# Editing a minibinder against an NYN domain-containing protein

The target is an NYN domain-containing protein from Actinomycetes, or possibly one domain of it.

Target sequence: MTRKTCPNGAPPARGLRGRTLYLVDIENMVGNSAPTCSEVTQAERRIHAAVPPCAGDHTVVAASHHNALAMIYGWTGTAQRKMRSGIDGADLALLEAVTDISWIAERYRRVVVASGDHAFTFAVASLRTAGVEVIVIRPDVGLSSALRRAAGPNVVALGSRIPSNVINLFTHTKDAA

Starting binder: MKRYGYERPDGSHLLETIEDGIVNVTHLDKDGLVQYDLEKPEDKEKAQKMIDNFKKDAVQIFKQN

Folding the sequences together gives this model.
């Protein structure tokens, strides 16, 4: 069976409809309500190891106001960053990106949900019904049973952790705080 | 990709991300987070003026290659 991965030379994009949209709940993926910049970078590397991005893919990353700096500096790749506080604020900010299911289906072939939170259950089910491939990346802390059922077979684990000293070598400037 | 982060005395932050010659800017202050795409003609001139003013009294606190 031929593995379907993005090769080193990345296959030519098939226009806008061949792209993947990543929805990243960074606090959930780290498993810490107050992640550091290094923990955010670690989570980014693990997410991309689980589902490698290709050219033209789009990422939305969300965090609470308290964690905005860790998100801004810690997530190193290109992304739309959203800040939203309150109970489930990050989840709500991410869900806004996929409110219009048909609009997403016209522009993306695949949506990756990097969260185990049940809040994504309806969106995952709706996207799959519309013919969009959905992959849920399971954080270490767990995956809600509702979300697991909605995702069906398309659940993947986070990639392997990288030693903290390796992550810290990517930044040489003192942190803002 | 290169990234440069700056902080002003009021605690606001500006992050420049440069990839393949394309510059994206993220600005964070007490009022919120705004991102600029410098590929748009209208956004480019306005964003560049904001960046220049920001840097006048900002300290570079972050650099990544």
């Amino acid at each position: 069976m031929t593995r379907k991965t993005c090769p080193n030379g990345a296959p030519p994009a098939r226009g806008l409809r061949g792209r993947t949209l990543y929805l990243v709940d960074i606090e959930n993926m780290v498993g810490n309500s107050a992640p550091t910049c290094s923990e955010v970078t670690q989570a980014e590397r693990r997410i991309h190891a689980a589902v490698p991005p290709c050219a033209g893919d789009h990422t939305v990353v969300a965090a609470s106001h308290h964690n905005a700096l860790a998100m801004i500096y810690g997530w190193t790749g290109t992304a739309q960053r959203k800040m939203r506080s309150g109970i489930d604020g990050a989840d709500l900010a991410l869900l806004e990106a996929v409110t219009d299911i048909s609009w997403i289906a016209e522009r993306y072939r695949r949506v990756v949900v990097a969260s185990g939170d049940h809040a994504f259950t309806f969106a995952v089910a709706s996207l799959r019904t519309a013919g969009v491939e959905v992959i849920v990346i399971r954080p270490d802390v767990g995956l809600s049973s509702a979300l697991r059922r909605a995702a069906g077979p398309n659940v993947v684990a986070l990639g392997s952790r990288i030693p903290s000293n390796v992550i810290n070598l990517f930044t040489h400037t003192k942190d803002a705080a | 990709m290169k990234r440069y982060g700056y902080e002003r005395p009021d605690g606001s932050h500006l992050l420049e991300t440069i990839e393949d010659g394309i510059v994206n800017v993220t600005h964070l202050d007490k009022d919120g987070l705004v991102q600029y795409d410098l590929e748009k003609p209208e956004d480019k001139e306005k964003a560049q003026k904001m960046i220049d003013n920001f840097k006048k009294d900002a300290v570079q606190i972050f650099k990544q290659n």

All structures and outcomes here are computed predictions, untested by experiment.

## 1. Q35H and I61F

Binder Q35, on strand 4, hydrogen-bonds to the backbone of target A79 and R81, while I61, on strand 5, rests against target Y73. With Q35H and I61F, the mutant ranks worse than the starting design, which remains the incumbent. It has no reliable pose, so contacts cannot show which edit is responsible.

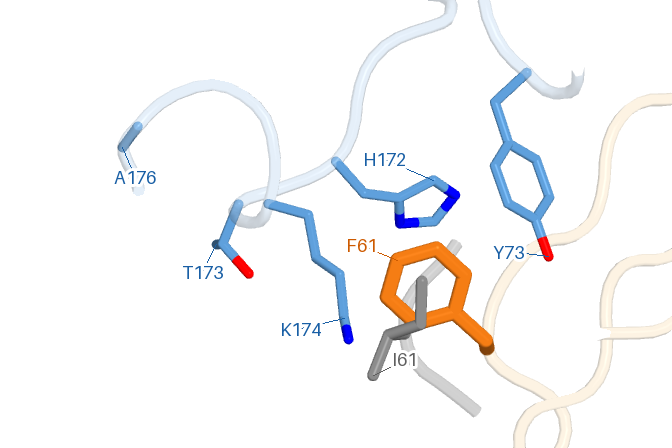
I61F near target Y73 and H172, with the old side chain gray, the new one orange and target residues blue. In every panel, a dashed line is a polar contact in that particular model; a bond that most other predictions lack is treated as absent in the text.

## 2. T17E

T17, on binder strand 2, has no consistent contact with the target. T17E is predicted to boost binding and is carried forward. The glutamate forms a salt bridge with target R81, and binder T26 gains a hydrogen bond to that arginine. Charge pairing probably explains the gain, especially as the binder's positive R3 also lies near R81.

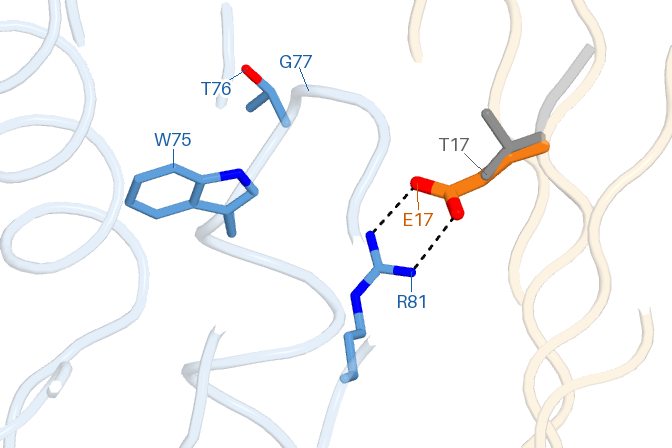
T17E with target W75, T76, G77 and R81.

## 3. M1Y

The binder's first residue lies in a loop against target G77. Predicted binding is weaker with M1Y, so methionine stays. The tyrosine hydrogen-bonds to the backbone of target T76, but binder T26 and Q64 lose their bonds to target R81 and F170, perhaps outweighing that gain.

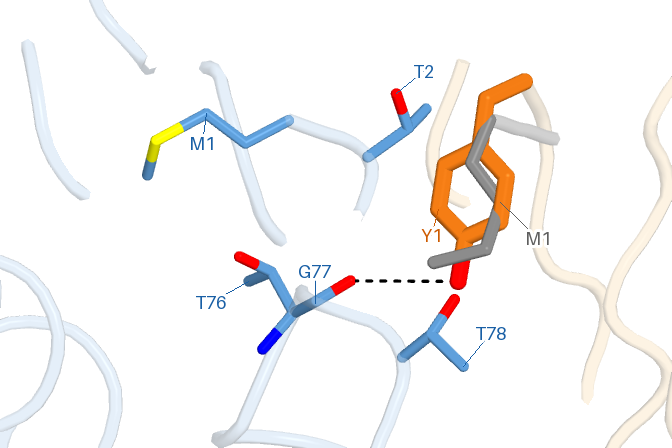
M1Y beside target T76, G77 and T78.

## 4. L15F and L33I

Binder L15, on strand 2, covers target I72 and Y73, and L33, on strand 4, lies against target R81 and M83. L15F with L33I ranks far worse than the incumbent. F15 additionally reaches R81 and I33 trades M83 for I72, while binder R3 loses its backbone bonds to I72 and Y73. Either new shape may disturb the fit against this helix.

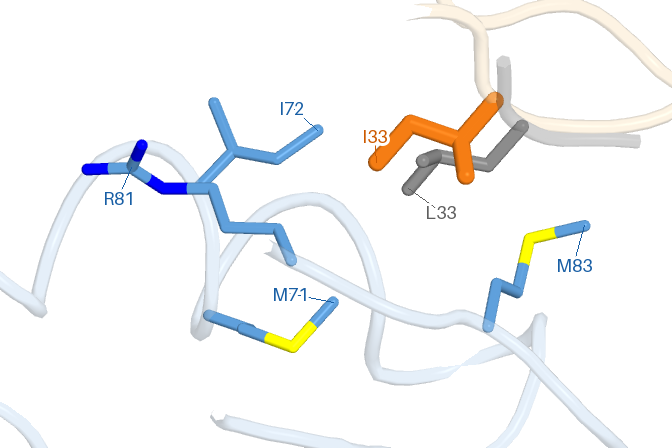
L33I among target M71, I72, R81 and M83.

## 5. V59L and F62I

On binder strand 5, V59 makes no lasting target contact, whereas F62 touches target Y73 and H172. The mutant carrying V59L and F62I is predicted to bind worse and is dropped. L59 finds no partner, and I62 keeps only Y73. Reduced packing might contribute, though neither edit is tested alone.

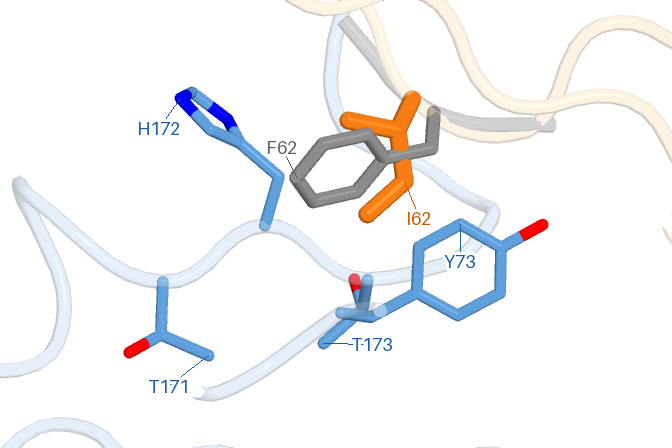
F62I near target Y73 and H172.

## 6. N24S and F62T

Binder N24, on strand 3, has no regular target partner, and F62 still touches target Y73 and H172. Together, N24S and F62T rank better, giving a new incumbent. S24 only grazes target R81, T62 holds no steady contact, and binder T26 settles against target I72. These contacts do not readily explain the gain, but the ring at 62 appears dispensable.

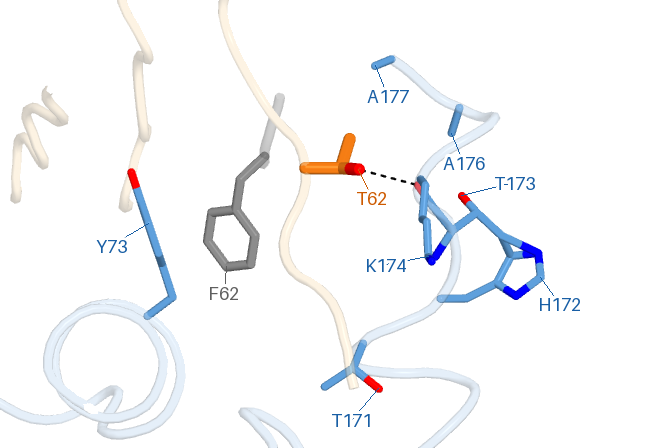
F62T with target Y73 and T171 to K174.

## 7. L33F

Binder L33 now nestles among target I72, R81 and M83. L33F is predicted to be very harmful, and leucine is retained. No dependable pose emerges. Both side chains are hydrophobic, so the likely problem is the ring's bulk or shape.

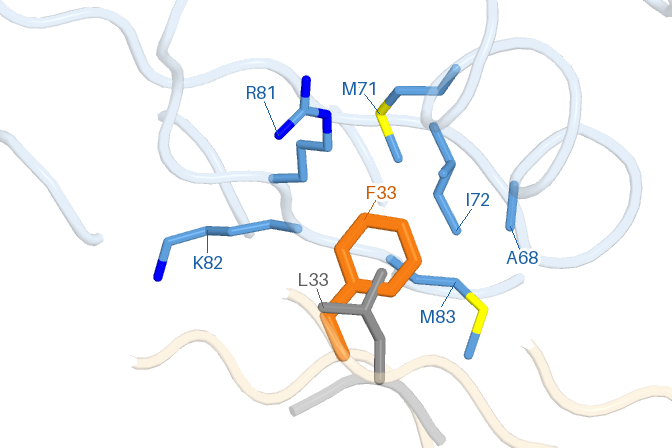
L33F amid target I72, R81 and M83.

## 8. Q35Y

Binder Q35 hydrogen-bonds to the target strand's backbone at A79 and R81. Q35Y ranks far below the incumbent. Y35 leans on target Q80 without those bonds, the pose shifts, and binder T26 loses its bond to R81. Glutamine's amide can both donate and accept hydrogen bonds, and probably holds the binder in register.

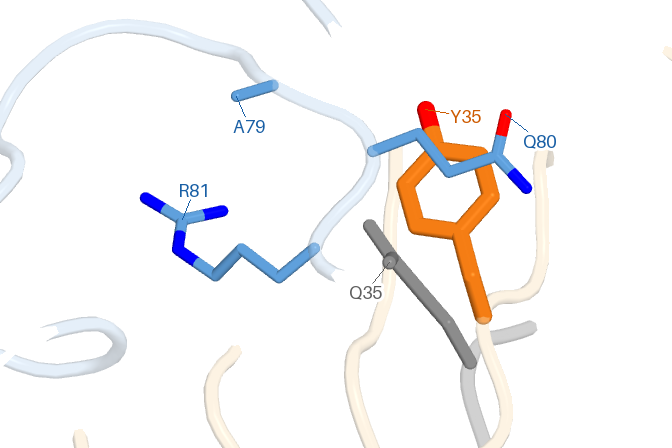
Q35Y beside target A79, Q80 and R81.

## 9. H13K and L15F

On binder strand 2, H13 touches target L69 and hydrogen-bonds to target Y73, while L15 covers target I72 and Y73. With H13K and L15F, predicted binding is much weaker, and both edits are discarded. The pose is uncertain. L15F has now appeared in two poor mutants, although putting a charge in place of histidine's ring could also be costly.

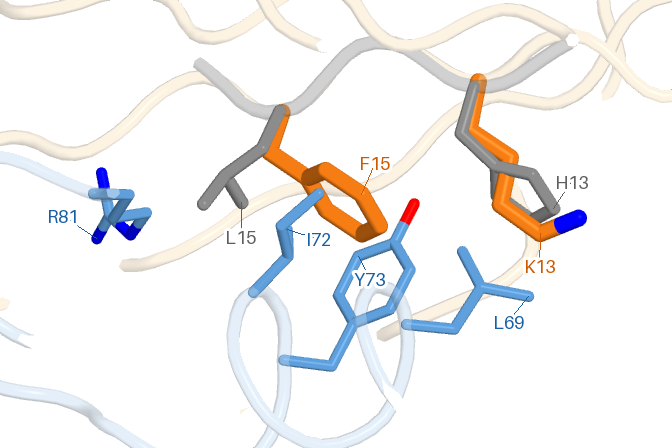
H13K and L15F laid onto the incumbent's pose, by target L69, I72, Y73 and R81.

## 10. T26I and L28K

On binder strand 3, T26 touches target I72 and hydrogen-bonds to target R81, while L28 contacts target A68, L69, I72 and M83. T26I with L28K is predicted to be harmless but no real gain, so the incumbent stands. I26 replaces the hydrogen bond with packing, and K28 keeps all of leucine's partners except L69. Lysine's long hydrocarbon stem may stand in for leucine.

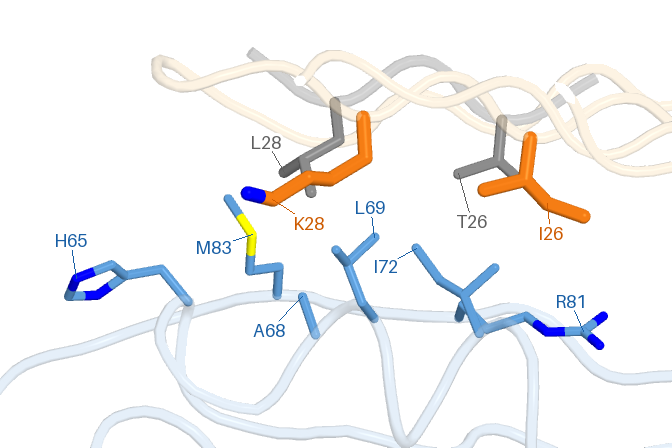
T26I and L28K facing target A68, L69, I72, R81 and M83.

## 11. T62F and K63E

Neither T62 nor K63, on binder strand 5, engages the target steadily. The combination of T62F and K63E ranks better and becomes the incumbent. The restored phenylalanine meets target Y73 and L169, while E63 brushes target H172. Renewed hydrophobic packing may help, but an earlier mutant improved while losing this ring, so the charge reversal could matter too.

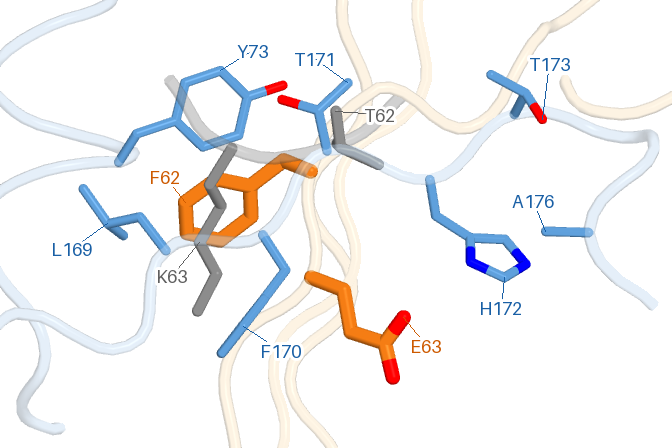
T62F and K63E near target Y73, L169 and H172.

## 12. M1Y

Binder M1 now only skims the target loop from T76 to T78. On this background, M1Y ranks about level with the incumbent and is not adopted. Y1 lies against target G77 and T78, and binder R3 and Q64 gain bonds to the backbone of T76. Unlike before, no bonds are lost elsewhere, which may explain the milder result.

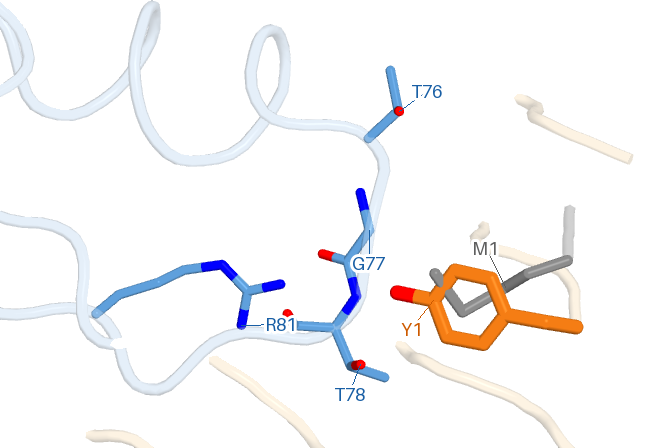
M1Y with target T76, G77, T78 and R81.

## 13. E17R and L33F

Binder E17 forms the salt bridge with target R81, and L33 rests on target R81 and M83. E17R with L33F is predicted to diminish binding sharply and is rejected. R17 bonds to the backbone of target T76 instead, F33 spreads onto target A68, M71 and I72, and binder R3 loses its bonds to target I72 and W75. Losing the salt bridge probably hurts, but L33F was already damaging alone.

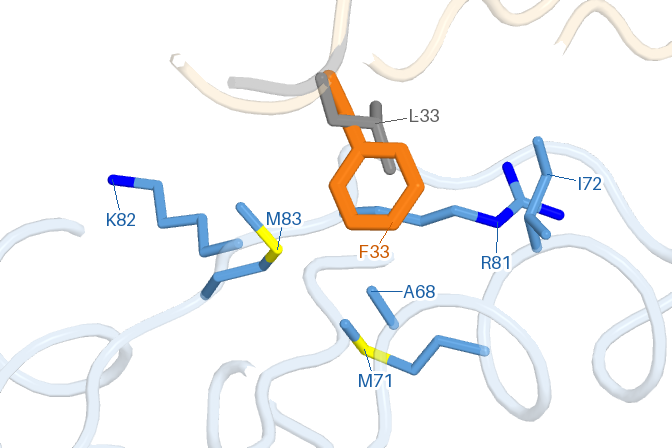
L33F by target M71, I72, R81 and M83, with the old binder laid onto the new pose.

## 14. R3E and L33M

R3, on binder strand 1, hydrogen-bonds to the backbone of target I72, Y73 and W75, despite lying near the like-charged R81. L33 touches target R81 and M83. The mutant with R3E and L33M ranks far worse, leaving the incumbent in place. No convincing pose is found. Glutamate cannot donate hydrogen bonds to backbone carbonyls as arginine does, which may outweigh any relief from repulsion, though L33M could also be responsible.

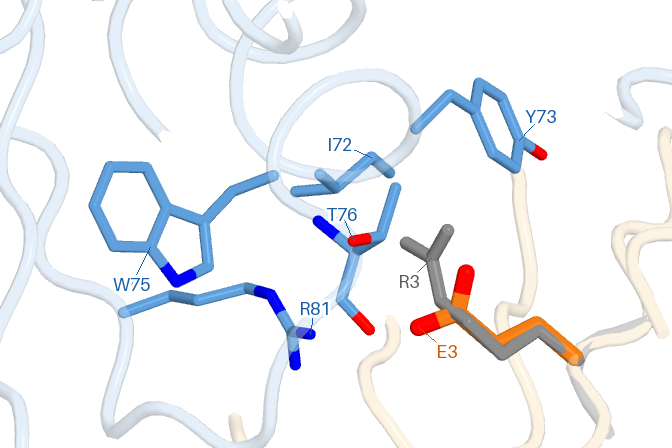
R3E laid onto the incumbent's pose, near target I72, Y73, W75 and R81.

## 15. Y6T and L14F

Binder Y6, on strand 1, and L14, on strand 2, have only marginal contact with target Y73. Y6T with L14F is predicted to bind worse and is not kept. Both new residues remain just as peripheral, so the contacts leave this result unexplained.

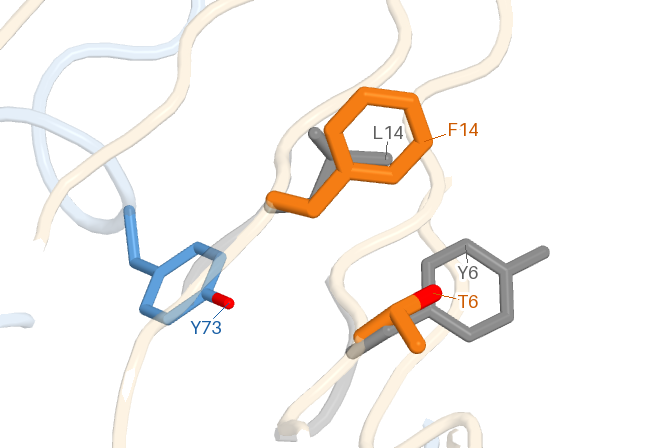
Y6T and L14F near target Y73.

## What this target wants

The best design is mutant 11, which carries T17E, N24S and K63E. It ranks far better than the start and has a confidently predicted interface.

Final binder: MKRYGYERPDGSHLLEEIEDGIVSVTHLDKDGLVQYDLEKPEDKEKAQKMIDNFKKDAVQIFEQN

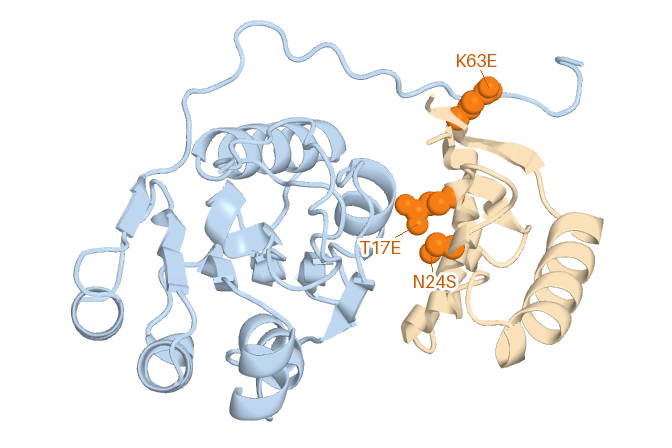
The final complex, with the target pale blue, the binder pale orange and side chains that differ from the start as orange spheres.

The predictions favor a binder sheet that covers target I72 and Y73 with H13, L15, L28 and I61, and meets target R81 and M83 with leucine at 33. Around that hydrophobic center, they favor glutamate at 17 to pair with target R81, and arginine at 3 and glutamine at 35 to hydrogen-bond to the target's backbone.

Binder positions 26, 28 and 62 appear more flexible, and the value of S24 and E63 is known only in combination with other edits. The predictions argue most directly against phenylalanine at 33 and tyrosine at 35 and, from paired edits only, against phenylalanine at 15 or reversing the charge at 3 or 17.